Redesigning a minibinder against a cupin domain

The target is a cupin domain-containing protein, with this sequence: MKKINEQDLIKKLKAEGFKDVGVYPILPQDFGEHTHEEHTIHIILTGKLIVTDKKGTQKLNPGDRVEFPAGTTHRARGGAKKGSMIIGVKK

The starting binder has this sequence: NKARIRRRRIRRLFERLSREKLTKEETVELLRKSFRKWFDPKDKDDKQALDAILEMVDDAEKAKSEKEFKRLVRRVEIFAMANFGMEKDD

Folding the sequences together gives this model.
């Protein structure tokens, strides 16, 4: 079983051209609908992120990743408990 | 529509911070004042958000270099825009 290594993932994302890469909490609440103004990547470390867009609902668990091109609109919420994720930004 | 106004205010705050040469102390005070104004501590979700934001601002205040301070302020921006720069449906 491979551990999720936060620092290795951060290094890989930086090498892929993502900037401002860091770890953020996933609050256990509904964040509502929003539009990403920048291209972002999210990698779940703990907990869950539930994303809904016009294609449907994705439940993202630790190790899962999702990218949102700039201009993408979706709804997001956290799971029942506080989690964490990596976010990186690309132009 | 209230969430849209908050999103616009958050975006404009960070646009202002990127444009103006504020001291560390002025930046921290503006961040605290702004988010305390926009988030209702009596609302369960808003309180969770405000607590998380203020903790990140506290971390930024403790930064020992200007480079680290700017990085930590950018962290606040990313978190706020990803989580609270959005429209909520009631």

Every structure and every shift in binding described here is a computational prediction, and none has been checked by measurement.

The first step changes the binder with D45L, Q48L, A49I and N83I. Following these changes, it is predicted to bind far more weakly. D45 and Q48 had hydrogen bonded to the target's Q29, while N83 rested on its F31. The variant has no reliable pose, so we cannot tell which greasy replacement matters. The starting design remains the running best.

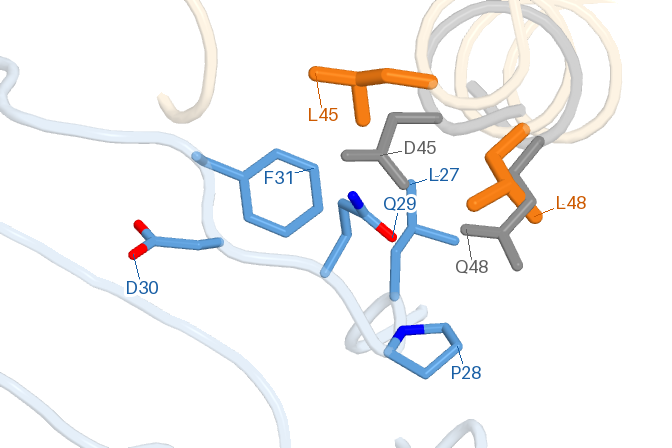
Q48L and D45L beside target residues L27 to F31, with old side chains gray, new ones orange and the target's residues blue. These views use one predicted model apiece and draw its polar contacts as dashes; the text follows the consensus of the predictions, so the two can differ.

R74H with N83I yields a binder expected to grip far less firmly than the running best. R74 formed salt bridges with the target's D20 and E38, whereas histidine, shorter and mostly uncharged, only touches and hydrogen bonds to D20. I83 still meets the target's F31, so the lost charge pairing is the likelier cause. Both changes are dropped.

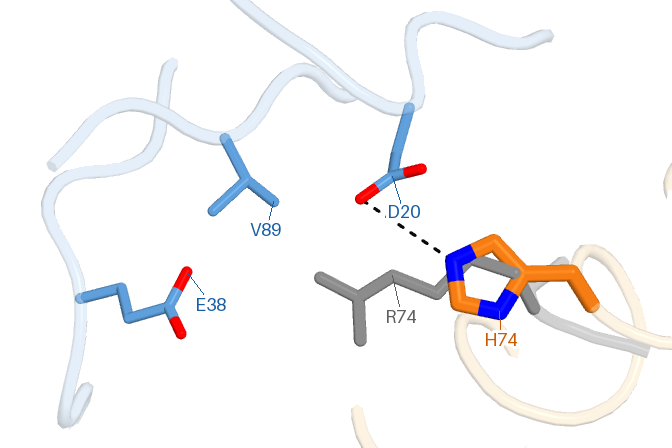
R74H with target residues D20, E38 and V89.

Next come R7H, Q48E, I78F and E87F, and the variant's predicted engagement fades. I78 lay against the target's D20, Y24, I87 and V89, but phenylalanine keeps only D20 and Y24, suggesting that a flat ring fits poorly here. The binder also loses its hydrogen bonds to target residues T35, Q29 and E33, and the salt bridge from its R11 to the target's E37. Nothing carries forward.

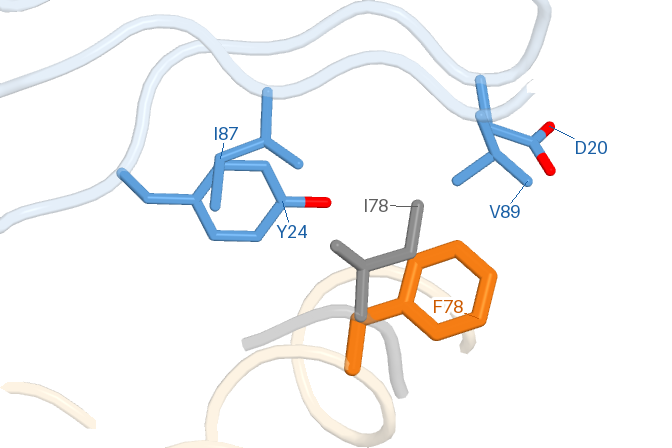
I78F with target residues D20, Y24, I87 and V89.

The binder with Q48W, R74K, G85Y and M86K is predicted to underperform the running best by a wide margin. M86 had stretched along the target's F31 to H34, and R74 had paired with its acids. With no dependable pose, the cost of disturbing those contacts cannot be separated from that of adding bulky rings. The set is discarded.

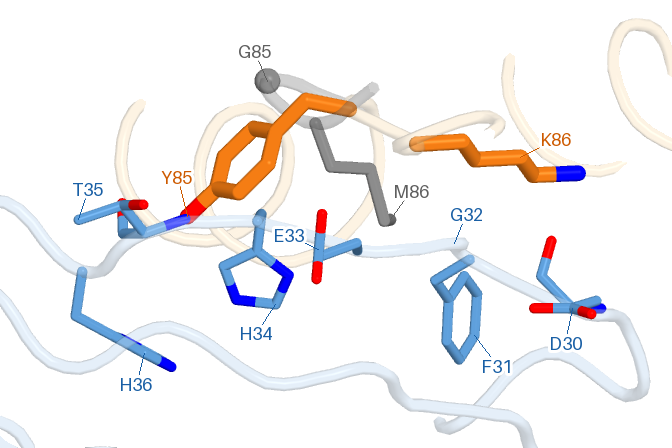
M86K and G85Y, laid onto the earlier design's pose, with target residues D30 to H36.

Following D45N and I78Q, modelled binding is much weaker, and neither is kept. The binder again lacks a convincing placement. D45 bonded to the target's Q29 through its backbone, which asparagine could also offer. Glutamine at 78 seems the harsher change, since it would bring a polar amide to the target's greasy I87 and V89.

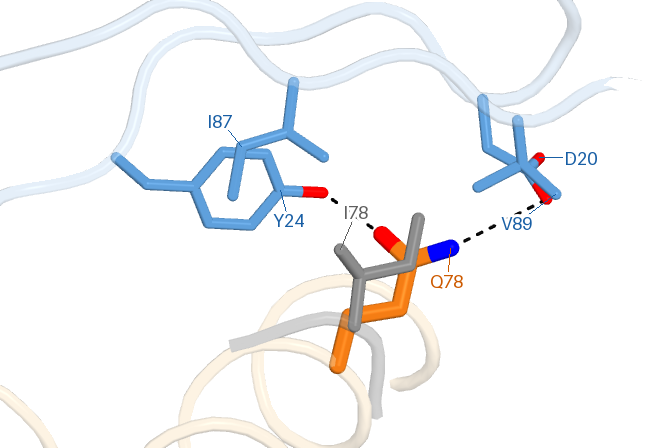
I78Q with target residues D20, Y24, I87 and V89.

F69L, R75K and F79L yield a binder predicted to grip more firmly, and it becomes the running best. K75 stays against the target's Y24 but loses arginine's hydrogen bond to its V23 backbone. L79 keeps the target's Y24 and P25 and lets go of L27, while position 69 has no lasting contact either way. Elsewhere, the binder's M81 reaches the target's T40 and its N83 picks up L27. With contacts both won and lost, the gain has no clear explanation.

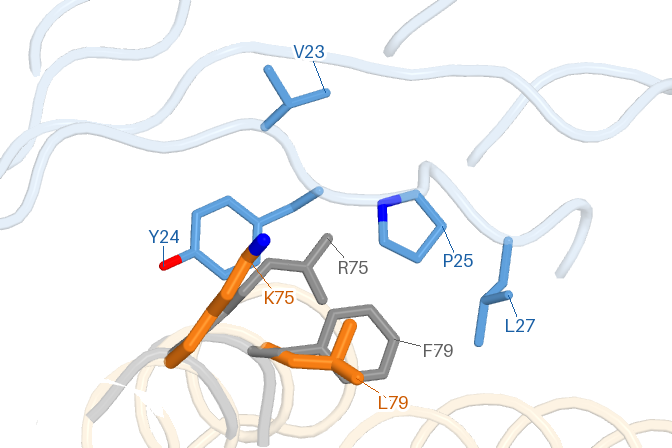
F79L and R75K with target residues V23, Y24, P25 and L27.

With I78K and M81Y, predicted engagement falls sharply, and the running best stands. I78 had covered the target's Y24, I87 and V89, and M81 had leaned on its T40. No trustworthy pose emerges. A charge on that nonpolar patch could be costly, as could a rigid ring in place of flexible methionine.

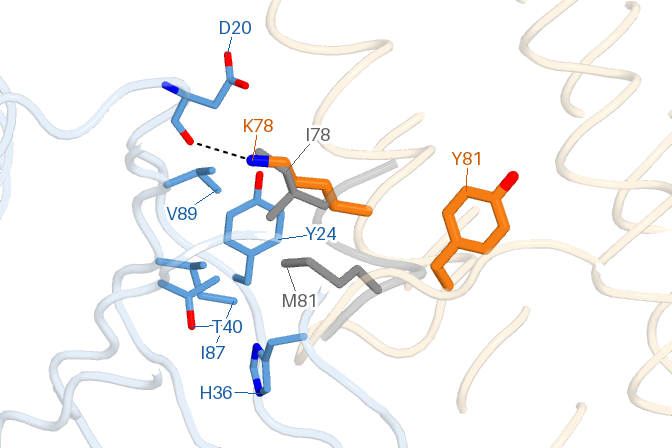
I78K and M81Y with target residues D20, Y24, H36, T40, I87 and V89.

The binder with R7I, R11F, R74K and M86V is expected to fall far short of the running best, and is set aside. F11 still touches the target's E37 but cannot form a salt bridge. K74 stays near the target's D20 yet bridges to neither D20 nor E38, despite its positive charge. Arginine's broad, forked tip may be what lets it serve both acids, though other contacts vanish too, including the bond from binder Q48 to target Q29.

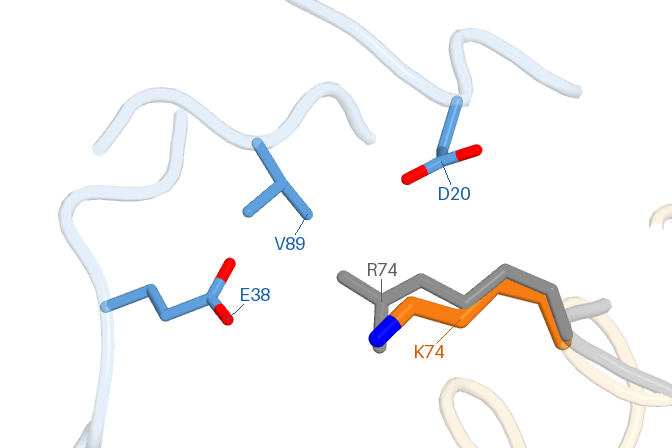
R74K with target residues D20, E38 and V89.

Following R11N and A82V, the binder is predicted to bind about as strongly as before, so the pair is not adopted. N11 gives up the salt bridge to the target's E37. Where alanine only grazed the surface, V82 sits against the target's H42 and I87 and makes a backbone hydrogen bond to its H34. A gain and a loss may be cancelling, or both may be small.

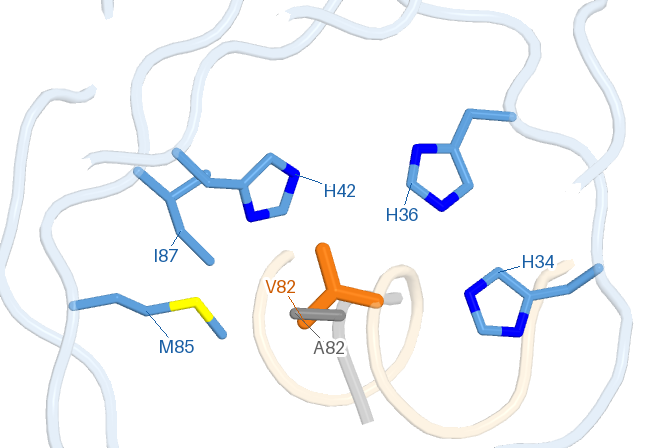
A82V with target residues H34, H36, H42, M85 and I87.

R11K, K75R, L79P and K88D yield a binder with a far looser predicted grip and no credible pose, and all are dropped. L79 had rested on the target's Y24 and P25. Proline is a natural suspect, because it cannot donate the backbone hydrogen bond that the binder's fourth helix needs. K88D also puts an acid where lysine touched the target's acidic E37.

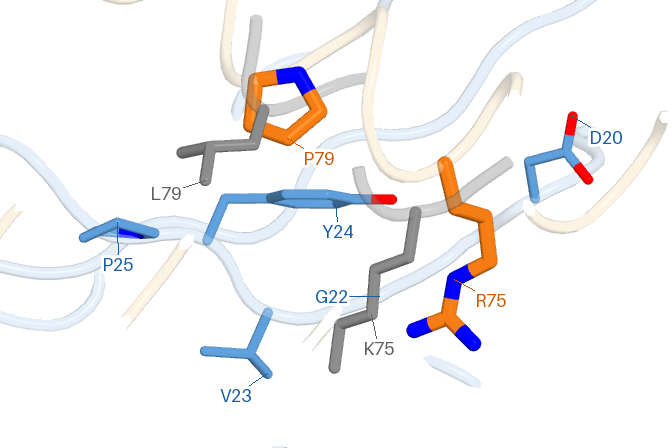
K75R and L79P with target residues D20, G22, V23, Y24 and P25.

The R74S and E87L variant's computed engagement drops steeply, leaving the running best in place. Serine scarcely reaches the target's D20, the salt bridges to D20 and E38 disappear, and the binder shifts on the surface. The binder's position 87 makes only glancing contact before or after, which points to the missing arginine.

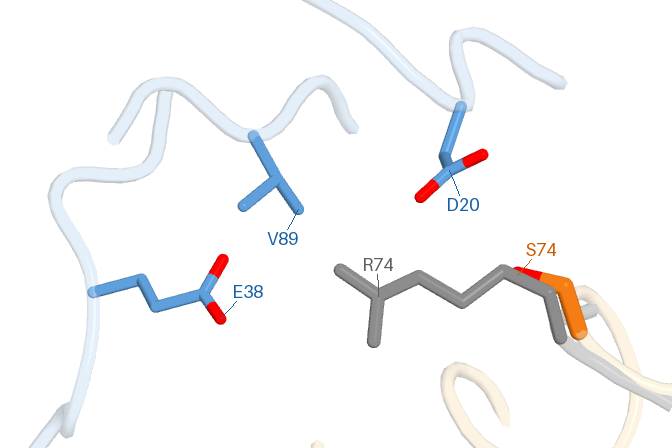
R74S with target residues D20, E38 and V89.

The binder with W38L, Q48L, L79F and A82V is predicted to outbind the running best, and takes its place. V82 nestles against the target's H36, H42 and I87, with a backbone hydrogen bond to H34. The restored F79 reaches the target's L27 as well as Y24 and P25. L48 keeps the target's P28 but gives up the bond to Q29, and binder position 38 stays clear of the interface. Fuller nonpolar packing plausibly explains the gain, this time with the binder's R11 retained, but no single change can claim it.

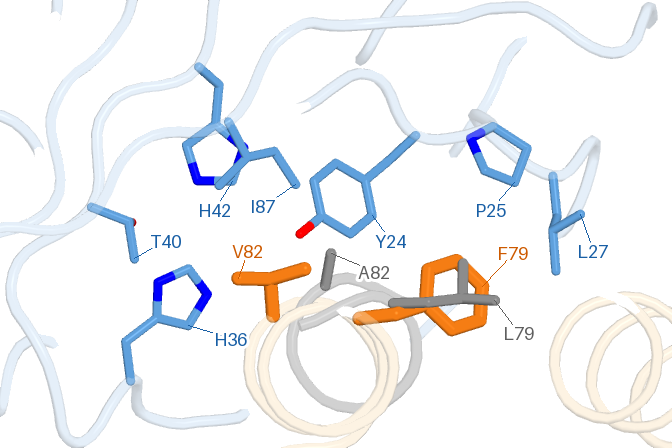
A82V and L79F with target residues Y24, P25, L27, H36, T40, H42 and I87.

Following A80N and F84Y, predicted binding is stronger, and both join the running best. F84 had only brushed the target. Tyrosine lies against the target's F31 and hydrogen bonds to its Q29, a good use for a ring with a polar tip. Position 80 makes no steady contact, so Y84 is the likelier contributor, although an indirect effect of N80 is possible.

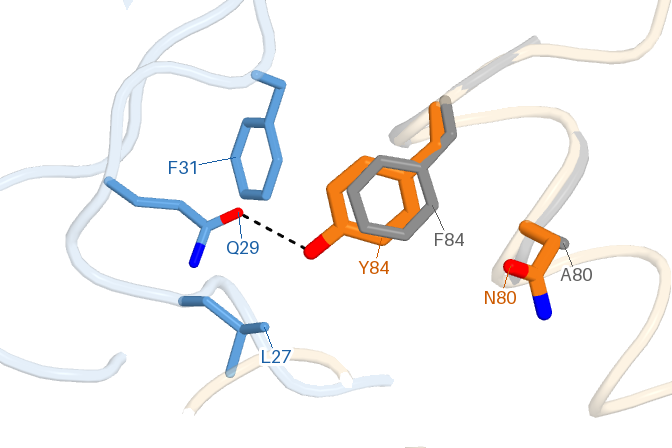
F84Y and A80N with target residues L27, Q29 and F31.

I78R with M86F yields a binder expected to hold on much less firmly, and both are discarded. R78 forms salt bridges with the target's D20 and E38 while still touching Y24 and V89, and F86 settles against its E37. But the binder's R74 loses its own bridge to E38, and its M81 also leaves that residue. The two arginines may compete, with the newcomer bringing charge to a spot better suited to hydrocarbon.

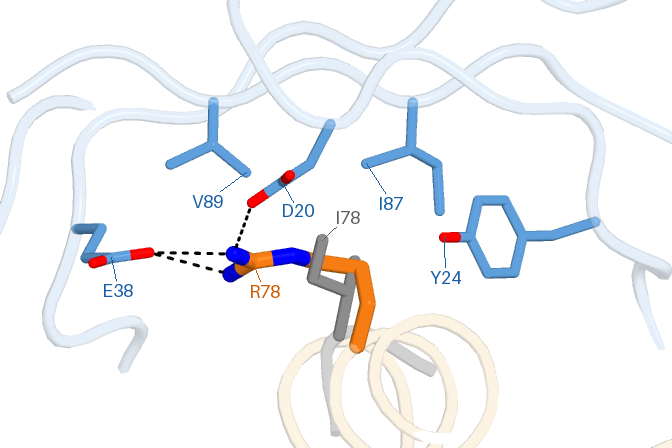
I78R with target residues D20, Y24, E38, I87 and V89.

With A52V, I78V, F79I and M81Q, modelled engagement fades badly, and none is retained. V52 touches the target's L27 as alanine did, and Q81 gains hydrogen bonds to its E37 and E38. However, V78 no longer reaches the target's D20, and I79 loses L27. The new bonds apparently cannot offset the thinner packing. Valine and isoleucine also branch close to the backbone, which can make a helix less stable.

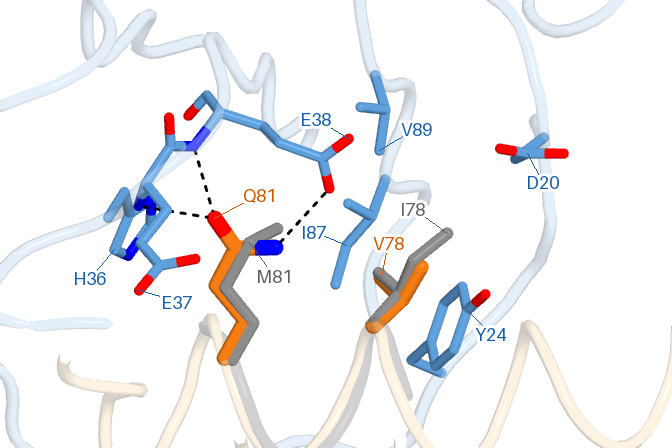
M81Q and I78V with target residues D20, Y24, H36, E37, E38, I87 and V89.

The binder with R11S, A49D, R74E and M86Q is predicted to trail the running best by a long way, and is dropped. R11 had paired with the target's E37, and R74 with its D20 and E38. No firm pose remains to inspect, but removing both arginines and turning a glutamate toward those acids would be expected to trade attraction for repulsion.

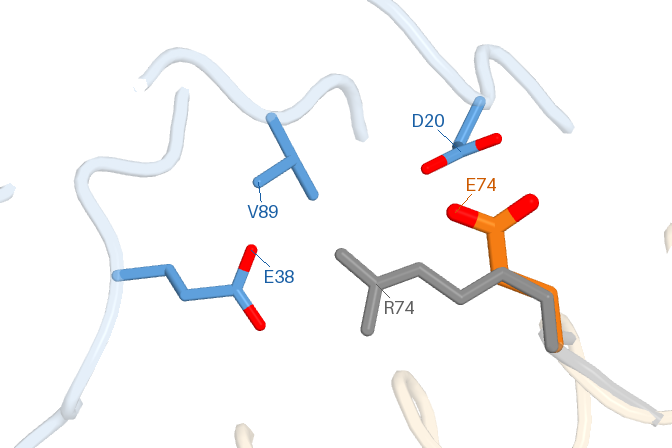
R74E, laid onto the earlier design's pose, with target residues D20, E38 and V89.

Following L48F, K75T and I78Y, predicted binding is far weaker, so the running best holds. The binder's placement is too uncertain to show new contacts. L48 had touched the target's P28, while K75 and I78 both met its Y24. Threonine may be too short to replace lysine's bond to the target's V23 backbone, and tyrosine may fit position 78 poorly, as phenylalanine seemed to.

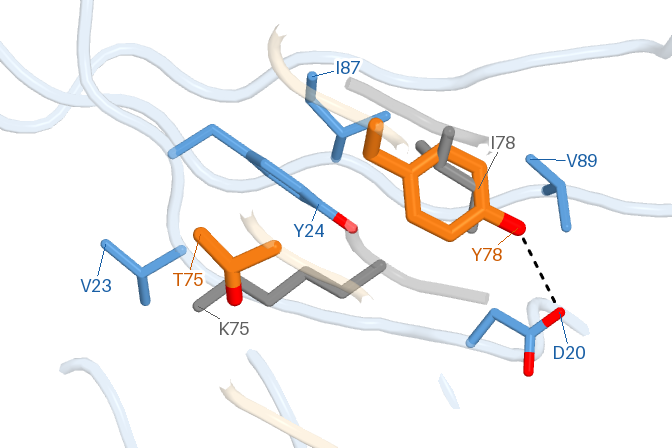
I78Y and K75T with target residues D20, V23, Y24, I87 and V89.

L48E, V82A and Y84F yield a binder with a weaker predicted grip, and it is not kept. A82 retains the backbone bond to the target's H34 but loses the packing on H36, H42 and I87. F84 stays on the target's F31 without tyrosine's bond to Q29. E48 makes its own bond to that glutamine, evidently without making up the difference. This supports V82 and Y84 as a pair, without separating them from the change at 48.

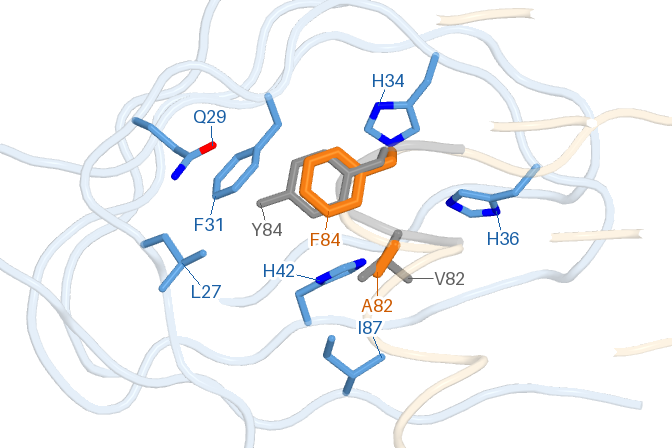
V82A and Y84F with target residues L27, Q29, F31, H34, H36, H42 and I87.

The best design overall comes from the A80N and F84Y step. It differs from the start by W38L, Q48L, F69L, R75K, A80N, A82V and F84Y, and is predicted to bind far more strongly, with a confidently modelled interface.

Its sequence is: NKARIRRRRIRRLFERLSREKLTKEETVELLRKSFRKLFDPKDKDDKLALDAILEMVDDAEKAKSEKELKRLVRKVEIFNMVNYGMEKDD

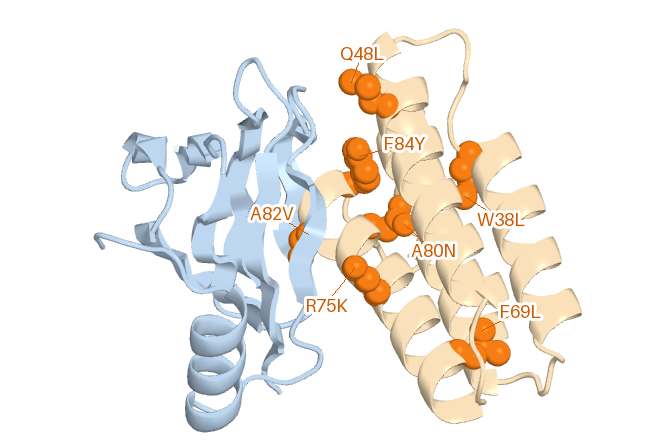
The whole final complex, with the target pale blue, the binder pale orange and side chains that differ from the start as orange spheres.

The predictions favor a binder whose fourth helix carries most of the interface. They favor arginine at 74, facing the target's D20 and E38, and isoleucine at 78, against its Y24 and V89. Every variant that replaced either residue fared worse, even with lysine at 74 or valine at 78, though other changes always came along. Position 79 suits phenylalanine or leucine over the target's Y24 and P25. Valine at 82 fills the space by the target's H36, H42 and I87, and tyrosine at 84 offers a ring to its F31 and a hydrogen bond to its Q29.

Around that core, the favored design keeps binder K75 by the target's V23 and Y24, M81 by its E37 and E38, and N83 on its F31. The binder's D45, L48, A52 and M56 line the target's P25 to Q29 stretch, and its R11 pairs with the target's E37, though that bridge may be less essential. The predictions argue against an acid at binder position 74, polar, charged or aromatic side chains at 78, proline at 79 and bulky rings at 48. They also warn that extra salt bridges or hydrogen bonds may not pay when they come at the expense of existing packing.